# Fitting an antibody Fv to ribosomal protein uS17

The site on small ribosomal subunit protein uS17 from Atribacterota posed a problem of mixed chemistry. Its strands and loops set valine, isoleucine and leucine among arginines, lysines and acidic residues, so a binder had to cover nonpolar surface while accommodating charges of both signs. All complexes described here were modelled, and all binding outcomes were predicted rather than measured.

Target sequence: MADRKRFTGEIISNKMDKTVLVRVTRISEHPFYKKKMKKSKKYKAHDEAGICEIGDRVIIEETKPLSKTVRWRVVDVTLKAKVKGGEDIDSTENNA

Starting Fv: VH: EVQLVQSGAEVKKPGESLKISCKGSGYTFTSYNMHWVRQAPGQRLEWMGSISTKYGSPAYNQKFKDRFVFSLDTSVSTAYLQISSLKAEDTAVYYCARTRYGSLDYWGQGTTVTVSS VL: DIQMTQSPSSVSASVGDRVTITCSASQGIGNAVNWYQQKPGKAPKLLIYHADDLESGVPSRFSGSGSGTDFTLTISSLQPEDFATYYCQYTWDYISTFGGGTKLEIK

Folding the sequences together gives this model.
Amino acid sequence: MADRKRFTGEIISNKMDKTVLVRVTRISEHPFYKKKMKKSKKYKAHDEAGICEIGDRVIIEETKPLSKTVRWRVVDVTLKAKVKGGEDIDSTENNA
Amino acid sequence: EVQLVQSGAEVKKPGESLKISCKGSGYTFTSYNMHWVRQAPGQRLEWMGSISTKYGSPAYNQKFKDRFVFSLDTSVSTAYLQISSLKAEDTAVYYCARTRYGSLDYWGQGTTVTVSS
Amino acid sequence: DIQMTQSPSSVSASVGDRVTITCSASQGIGNAVNWYQQKPGKAPKLLIYHADDLESGVPSRFSGSGSGTDFTLTISSLQPEDFATYYCQYTWDYISTFGGGTKLEIK
Repeated sequence: MADRKRFTGEIISNKMDKTVLVRVTRISEHPFYKKKMKKSKKYKAHDEAGICEIGDRVIIEETKPLSKTVRWRVVDVTLKAKVKGGEDIDSTENNA
Repeated sequence: EVQLVQSGAEVKKPGESLKISCKGSGYTFTSYNMHWVRQAPGQRLEWMGSISTKYGSPAYNQKFKDRFVFSLDTSVSTAYLQISSLKAEDTAVYYCARTRYGSLDYWGQGTTVTVSS
Repeated sequence: DIQMTQSPSSVSASVGDRVTITCSASQGIGNAVNWYQQKPGKAPKLLIYHADDLESGVPSRFSGSGSGTDFTLTISSLQPEDFATYYCQYTWDYISTFGGGTKLEIK
């Protein structure tokens, strides 16, 4: 019923048509040194609605392959990036 | 104008089943996922899980994975919660709520379920 | 599994008082916290999303703050209609958790 894998991640690229690149960061214990370590992996995911923007936090879900490299789909956008952050254009720097 | 309208109150005996409906209107149903939240009498809100309205894929709180089934009929903009093998501890108000960017911005009015022997 | 600890469990206050309710996560969750108000017999109502964004139609006396692990809902000048139960909600992962609730009562 709910056996599909899901990850929470951040959109880092949306340049492709209805395909986004999602960074998933995990904290794991190093098997040899037993220290906590951050590890991240990038996943290509289908964005059917075309609504994902860079910086958005999303939930991706495992799905049947949609192409050679796209085996995930965006099932939720849980946090929208603040569009007034000034990362893209000069007018965002002046937003109050 | 966004509304979530749930089916009416249920009085059931242990071992029976029920199916609660939640009909959404005033928005594009498949653009927002649906969550289910339970509240036993006098208790806190308890998140049961969610379902993707675009894909029909549910995610359950581990506590509710066995007897609780989420489903959809997108042709009538309706989400369903089915509970089987009812127990007295299932007595609660059951809410549907739609999510928008991680928050539950519109809630159904709640469906009161009473399970008594 | 992230635990959400909401405090206090109840508070008595008078109209006009400033009230602060806190919610703490067992690990960092950024700004992935929402706040809800629930009156008896009614569905919860969203007040604050993403820790500090006010939902449309919610009076400006409500505010949220915090990031990481500690989050606060503040009512700056309590009104009679504000006596209710308040819940925080964690939404970091694909699963969600509500805090235990804070019942706000008339002193």

Binder residues carry the prefix VH or VL, and residues without one belong to the target. Numbering is sequential along each chain. Each design was made from, and compared with, the best so far, called the incumbent.

## Design 1

The edits were VH Asn33 to Tyr, VH Ser57 to Asn and VH Gly102 to Arg. Originally, the asparagine hydrogen-bonded to the Val75 backbone, the serine bonded to Arg6 and Glu61, and the glycine grazed Val77 and Thr78.

The modelled interface deteriorated sharply, leaving no reliable pose. All three residues had grown, so crowding was a plausible cause.

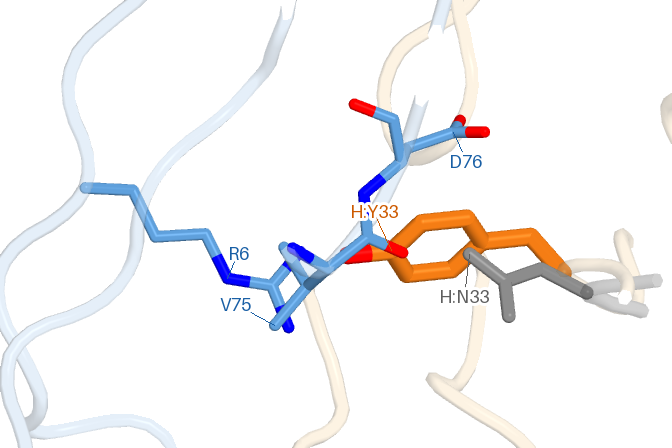
VH Asn33 to Tyr is overlaid on the earlier pose, with the old side chain gray, the new one orange, and target Arg6, Val75 and Asp76 blue. The close-ups each come from a single predicted structure, whose polar contacts are dashed; the text follows the consensus of the predictions, so the two can differ.

## Design 2

This design changed VH Tyr55 to Arg, VH Pro58 to Val and VH Tyr101 to Phe. VH Tyr55 had rested against Arg73 and Val75, the proline against Met1, and VH Tyr101 against Val77 and Lys80.

A large deterioration followed, and the Fv could not be placed with confidence. The new arginine may have been repelled by Arg73, although its effect was not isolated.

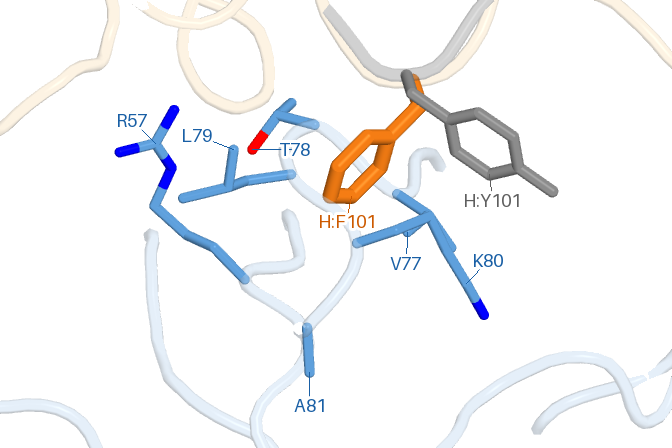
VH Tyr101 to Phe is superimposed on the earlier pose beside target Val77 and Lys80.

## Design 3

VH Pro58, which lay against Met1, went to Arg. VL Tyr94, which covered Arg6 and Ile59, went to Asn.

The modelled interface deteriorated severely, with no dependable contacts to inspect. Asparagine probably covered Ile59 poorly, and arginine added positive charge near an already basic surface.

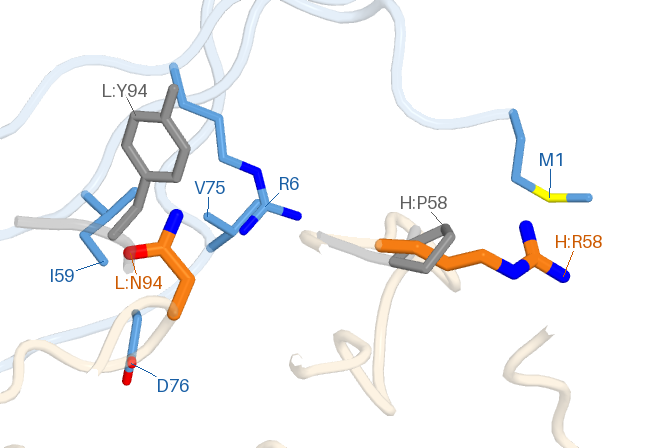
VL Tyr94 to Asn and VH Pro58 to Arg are overlaid on the earlier pose with target Met1, Arg6 and Ile59.

## Design 4

VH Tyr55 to Val was paired with VH Gly102 to Val. The tyrosine had contacted Arg73 and Val75, while the glycine lay at the edge of Val77 and Thr78.

The pair made the modelled interface deteriorate greatly, and its geometry became uncertain. Valine branches close to the backbone, so it may have been too short to replace the ring or too bulky to replace glycine.

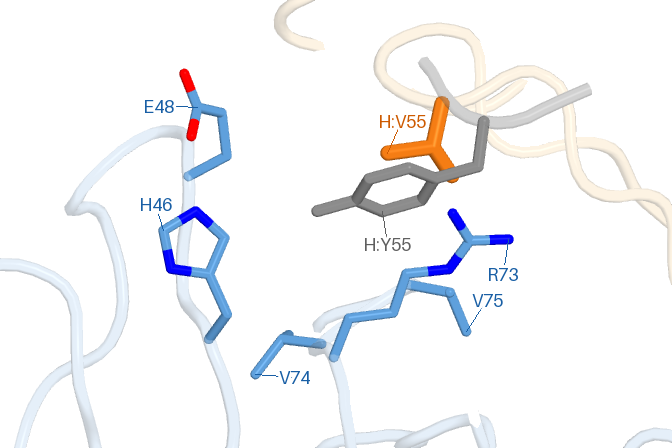
VH Tyr55 to Val is shown with target Glu48, Arg73 and Val75.

## Design 5

VH Ser57 to Glu replaced the hydrogen-bond partner of Arg6 and Glu61, and VH Tyr101 to Met replaced the ring against Val77 and Lys80.

The modelled interface deteriorated steeply, and no convincing arrangement emerged. Glutamate may have been repelled by Glu61, while flexible methionine lacked the ring's flat packing face.

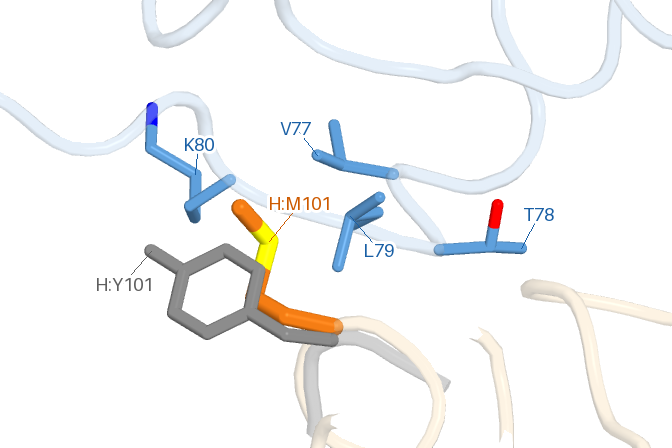
VH Tyr101 to Met is laid onto the earlier pose near target Val77 and Lys80.

## Design 6

The edits were VH Ser57 to Asp and VL His50 to Thr. The serine had bonded to Arg6 and Glu61, and the histidine had touched Leu79.

The modelled interface deteriorated, so the starting Fv remained the incumbent. VH Asp57 kept its backbone hydrogen bond to Arg6 and gained a salt bridge with Arg73, but it lost the serine's side-chain bonds and put a negative charge beside Glu61. VL Thr50 still touched Leu79, and its backbone bonded to Lys82. Repulsion and lost hydrogen bonds plausibly outweighed these gains, though either edit could have contributed.

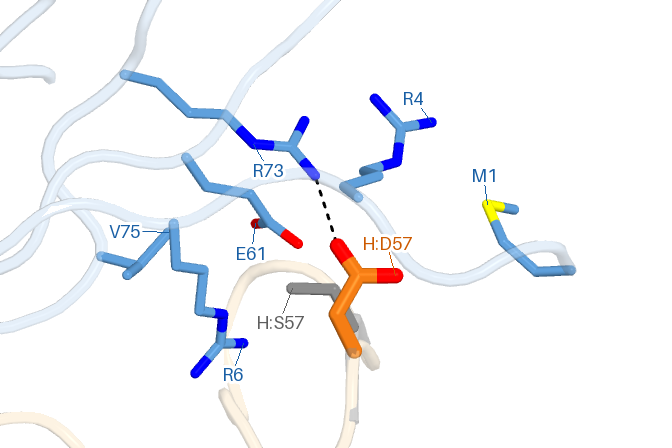
VH Ser57 to Asp appears among target Arg6, Glu61 and Arg73.

## Design 7

This design combined VH Asn33 to Ser, VL Asn31 to Tyr and VL Asp53 to Tyr. The old residues had made, respectively, a hydrogen bond to the Val75 backbone, a contact with Leu79 and a salt bridge with Lys82.

The modelled interface improved, and all three edits entered the incumbent. VH Ser33 hydrogen-bonded to Asp76. VL Tyr31 lay against Leu79 and Lys82 and bonded to the backbones of Lys80 and Lys82, while VL Tyr53 also leaned on Lys82. Nearby, VL Ala32 reached Leu79, and VL His50 gained contact with Lys80 and a bond from its own backbone to Lys82. VH Tyr55 lost contact with Val75, and VL Asp93 lost its bond to Thr8.

Tyrosine can cover leucine or the hydrocarbon stem of lysine while offering a hydroxyl to exposed backbone. That likely suited this target loop, but the gain belonged to the three edits together.

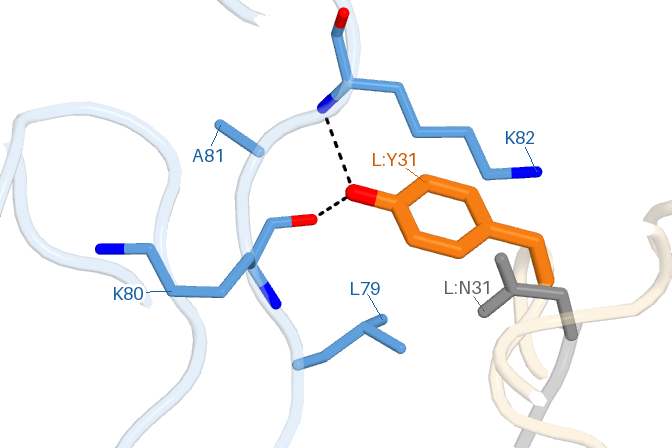
VL Asn31 to Tyr is shown beside target Leu79, Lys80, Ala81 and Lys82.

## Design 8

VH Tyr101 to Phe accompanied VL Tyr94 to Leu. In the incumbent, the VH tyrosine touched Val77 and Lys80, and the VL tyrosine touched Arg6, Thr8 and Ile59.

With this pair the modelled interface improved, and both edits were carried forward. VH Phe101 kept the same partners, suggesting that the hydroxyl was dispensable. VL Leu94 kept the tyrosine's partners and added Phe7, perhaps because its compact nonpolar shape fitted the strand more closely. The same phenylalanine had appeared in Design 2, which pointed to the accompanying edits as the likelier trouble there.

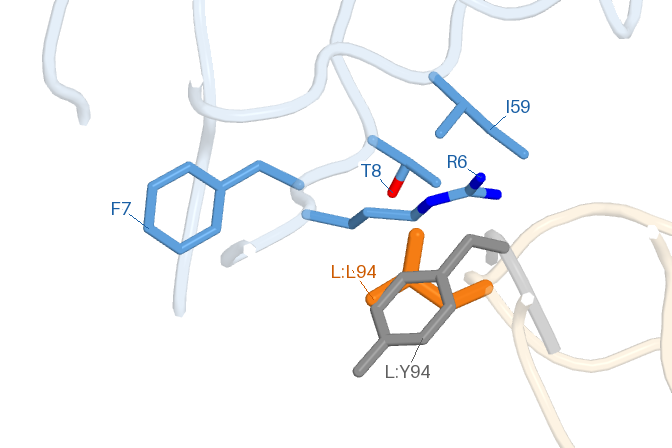
VL Tyr94 to Leu is drawn with target Arg6, Phe7, Thr8 and Ile59.

## Design 9

The edits were VH Tyr55 to Phe, VH Ser57 to Phe and VL Tyr31 to Ala. VH Tyr55 had touched Arg73, the serine had bonded to Arg6 and Glu61, and VL Tyr31 had engaged Leu79, Lys80 and Lys82.

The modelled interface deteriorated heavily and had no trustworthy geometry. Each edit removed a hydroxyl, two of which had bonded to the target, so lost polar contacts were a reasonable explanation.

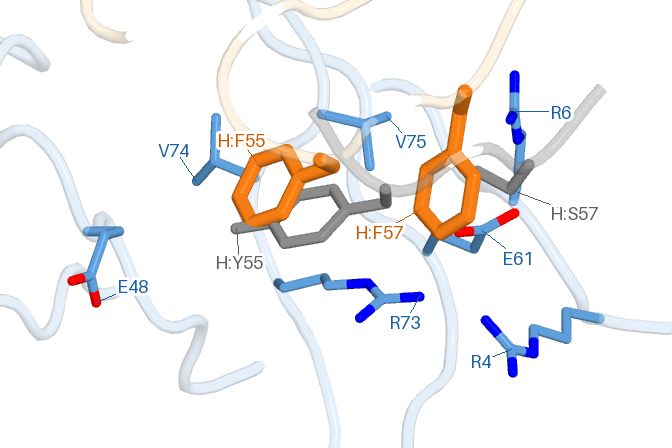
VH Ser57 to Phe and VH Tyr55 to Phe appear with target Arg6, Glu61 and Arg73.

## Design 10

VH Phe101 to Tyr and VL Tyr31 to Asn restored starting residues, alongside VL Tyr53 to Ser. The phenylalanine had touched Val77 and Lys80, VL Tyr31 had held the loop from Leu79 to Lys82, and VL Tyr53 had touched Lys82.

Relative to the incumbent, the modelled interface deteriorated. VH Tyr101 kept both partners, but VL Asn31 reached only Leu79 and VL Ser53 made no lasting contact. VL Ala32 and VL His50 lost the contacts gained in Design 7. The VL tyrosines therefore seemed to hold the target loop against their neighbours too.

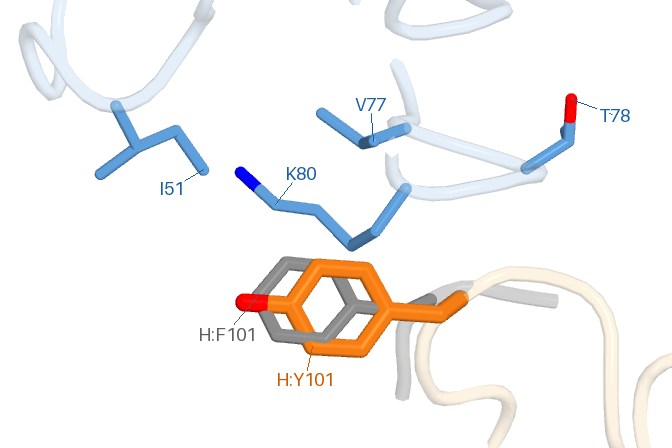
VH Phe101 to Tyr is shown near target Ile51, Val77 and Lys80.

## Design 11

VH Pro58 to Leu came with VL His50 to Val. The proline had touched Met1, while the histidine lay against Leu79 and Lys80 and bonded through its backbone to Lys82.

The deterioration in the modelled interface was large, and the pose was unresolved. Losing proline may have loosened its loop, or valine may have lacked histidine's reach.

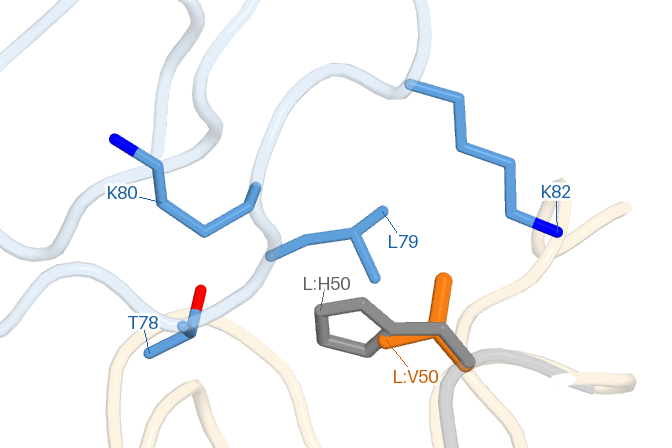
VL His50 to Val is overlaid on the earlier pose with target Leu79, Lys80 and Lys82.

## Design 12

VH Tyr55 to Gln replaced the ring on Arg73, and VL His50 to Glu changed the residue contacting Leu79, Lys80 and Lys82.

The modelled interface deteriorated sharply, yielding no credible placement. Despite the nearby target lysines, an added negative charge apparently could not make up for losing both rings.

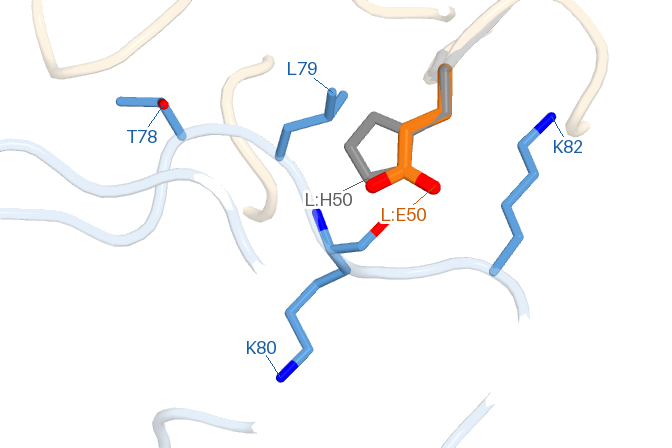
VL His50 to Glu is superimposed on the earlier pose near target Lys80 and Lys82.

## Design 13

This design changed VH Arg100 to Asp and VL Tyr31 to Asn. The arginine had no persistent target contact, whereas the tyrosine engaged Leu79, Lys80 and Lys82.

Here the modelled interface deteriorated greatly, without a reliable pose. Asparagine probably gave up loop contacts, as in Design 10. The contacts did not explain any further cost of the charge reversal.

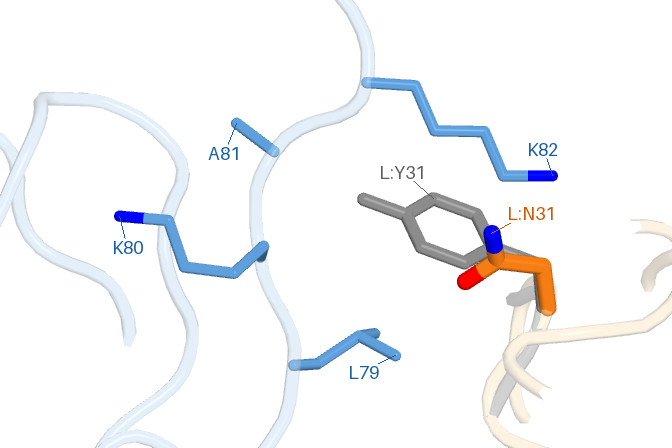
VL Tyr31 to Asn is laid onto the earlier pose beside target Leu79 through Lys82.

## Design 14

VH Lys54 to His and VH Gly102 to Leu altered marginal contacts. The lysine had only brushed Glu48, and the glycine Val77 and Thr78.

The modelled interface deteriorated severely, leaving the Fv's position uncertain. Such faint contacts did not account for this, but glycine may have provided clearance or a backbone shape that larger residues could not.

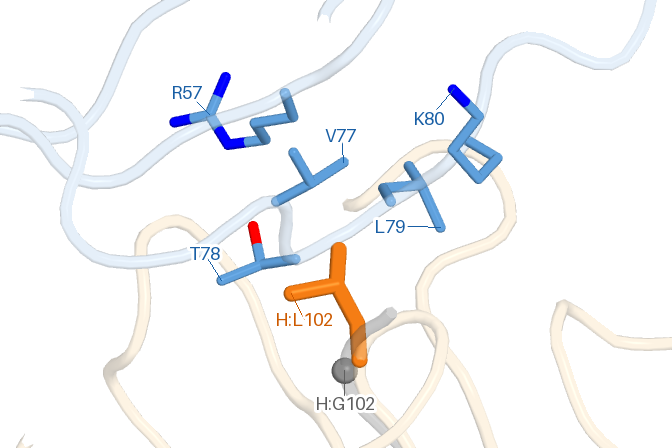
VH Gly102 to Leu is overlaid on the earlier pose near target Arg57, Val77 and Thr78.

## Design 15

The edits were VH Ser33 to Glu, VH Tyr55 to Leu and VL Tyr53 to Phe. The serine had bonded to Asp76, and the tyrosines had rested on Arg73 and Lys82, respectively.

Together they made the modelled interface deteriorate steeply, with no settled pose. Glutamate beside Asp76 was one suspect, and loss of the aromatic face on Arg73 was another.

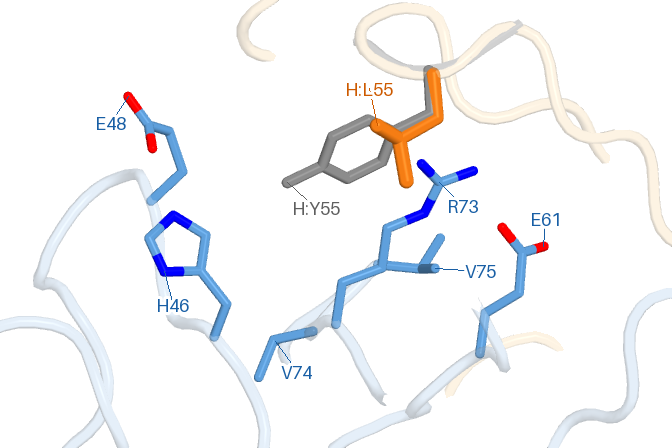
VH Tyr55 to Leu is superimposed on the earlier pose with target Glu48, Arg73 and Val75.

## Design 16

VL Tyr31 to Gln and VL His50 to Tyr changed two residues that both contacted Leu79, Lys80 and Lys82.

The modelled interface deteriorated by a wide margin, and new contacts could not be assigned. Glutamine may have covered the loop poorly, or the larger ring may have crowded it.

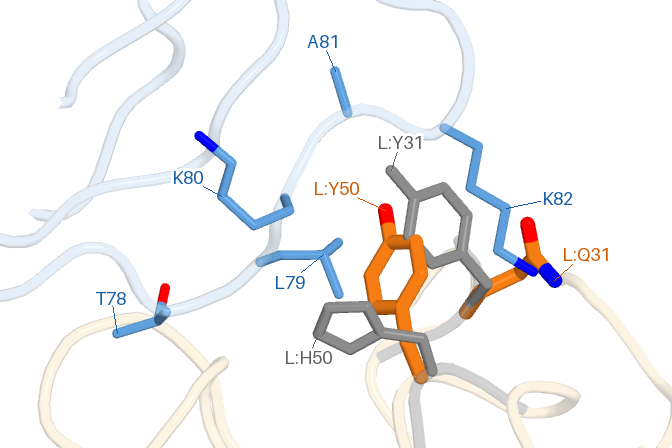
VL His50 to Tyr and VL Tyr31 to Gln are overlaid on the earlier pose along target Thr78 through Lys82.

## Design 17

VH Ser52, which skimmed Val75, went to Asn. VL Tyr31, which covered Leu79 and Lys82 and bonded to the target backbone, went to Lys.

The modelled interface deteriorated sharply and gave no dependable pose. The VL edit exchanged ring and hydroxyl for a positive charge near Lys80 and Lys82, a likely mismatch.

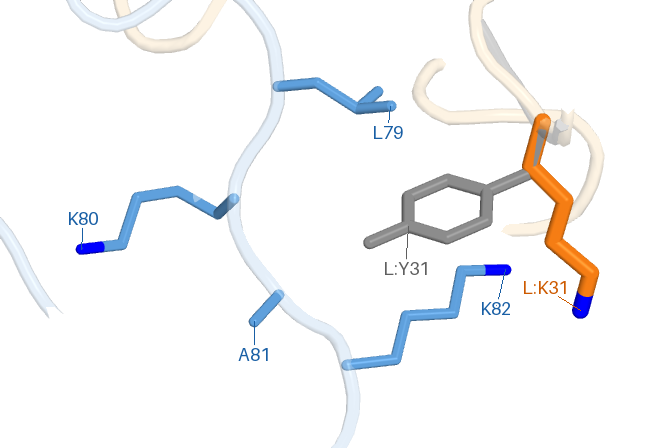
VL Tyr31 to Lys is laid onto the earlier pose beside target Leu79, Lys80 and Lys82.

## The resulting Fv

Design 8 was the best overall, carrying VH Ser33, VH Phe101, VL Tyr31, VL Tyr53 and VL Leu94. Its modelled interface improved greatly over the start and was predicted with moderate confidence.

Final Fv: VH: EVQLVQSGAEVKKPGESLKISCKGSGYTFTSYSMHWVRQAPGQRLEWMGSISTKYGSPAYNQKFKDRFVFSLDTSVSTAYLQISSLKAEDTAVYYCARTRFGSLDYWGQGTTVTVSS VL: DIQMTQSPSSVSASVGDRVTITCSASQGIGYAVNWYQQKPGKAPKLLIYHADYLESGVPSRFSGSGSGTDFTLTISSLQPEDFATYYCQYTWDLISTFGGGTKLEIK

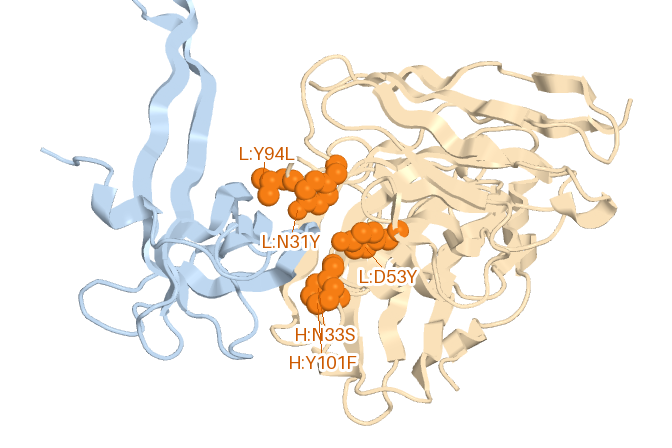
The whole final complex shows the target in pale blue, the binder in pale orange and the side chains changed from the start as orange spheres.

## What the predictions favored

Along the target loop from Leu79 to Lys82, the predictions favored rings with polar groups: VL Tyr31, VL His50 and VL Tyr53, supported by VL Ala32 on Leu79 and a salt bridge from VL Asp52 to Lys82. On the strands, they favored nonpolar VH Phe101 at Val77 and VL Leu94 at Phe7 and Ile59, with aromatic VH Tyr55 and VL Trp92 against Arg73 and Arg57. Small hydroxyl side chains suited the polar spots, with VH Ser33 at Asp76 and VH Ser57 bridging Arg6 and Glu61.

Because edits always came in groups, the cautions for individual positions remained inferences. The predictions disfavored designs that enlarged VH Gly102 or VH Ser57, or that replaced VH Tyr55, VH Pro58, VL Tyr31 or VL His50. They also disfavored acids beside Glu61 or Asp76, and added positive charge beside Arg73 or the loop's lysines.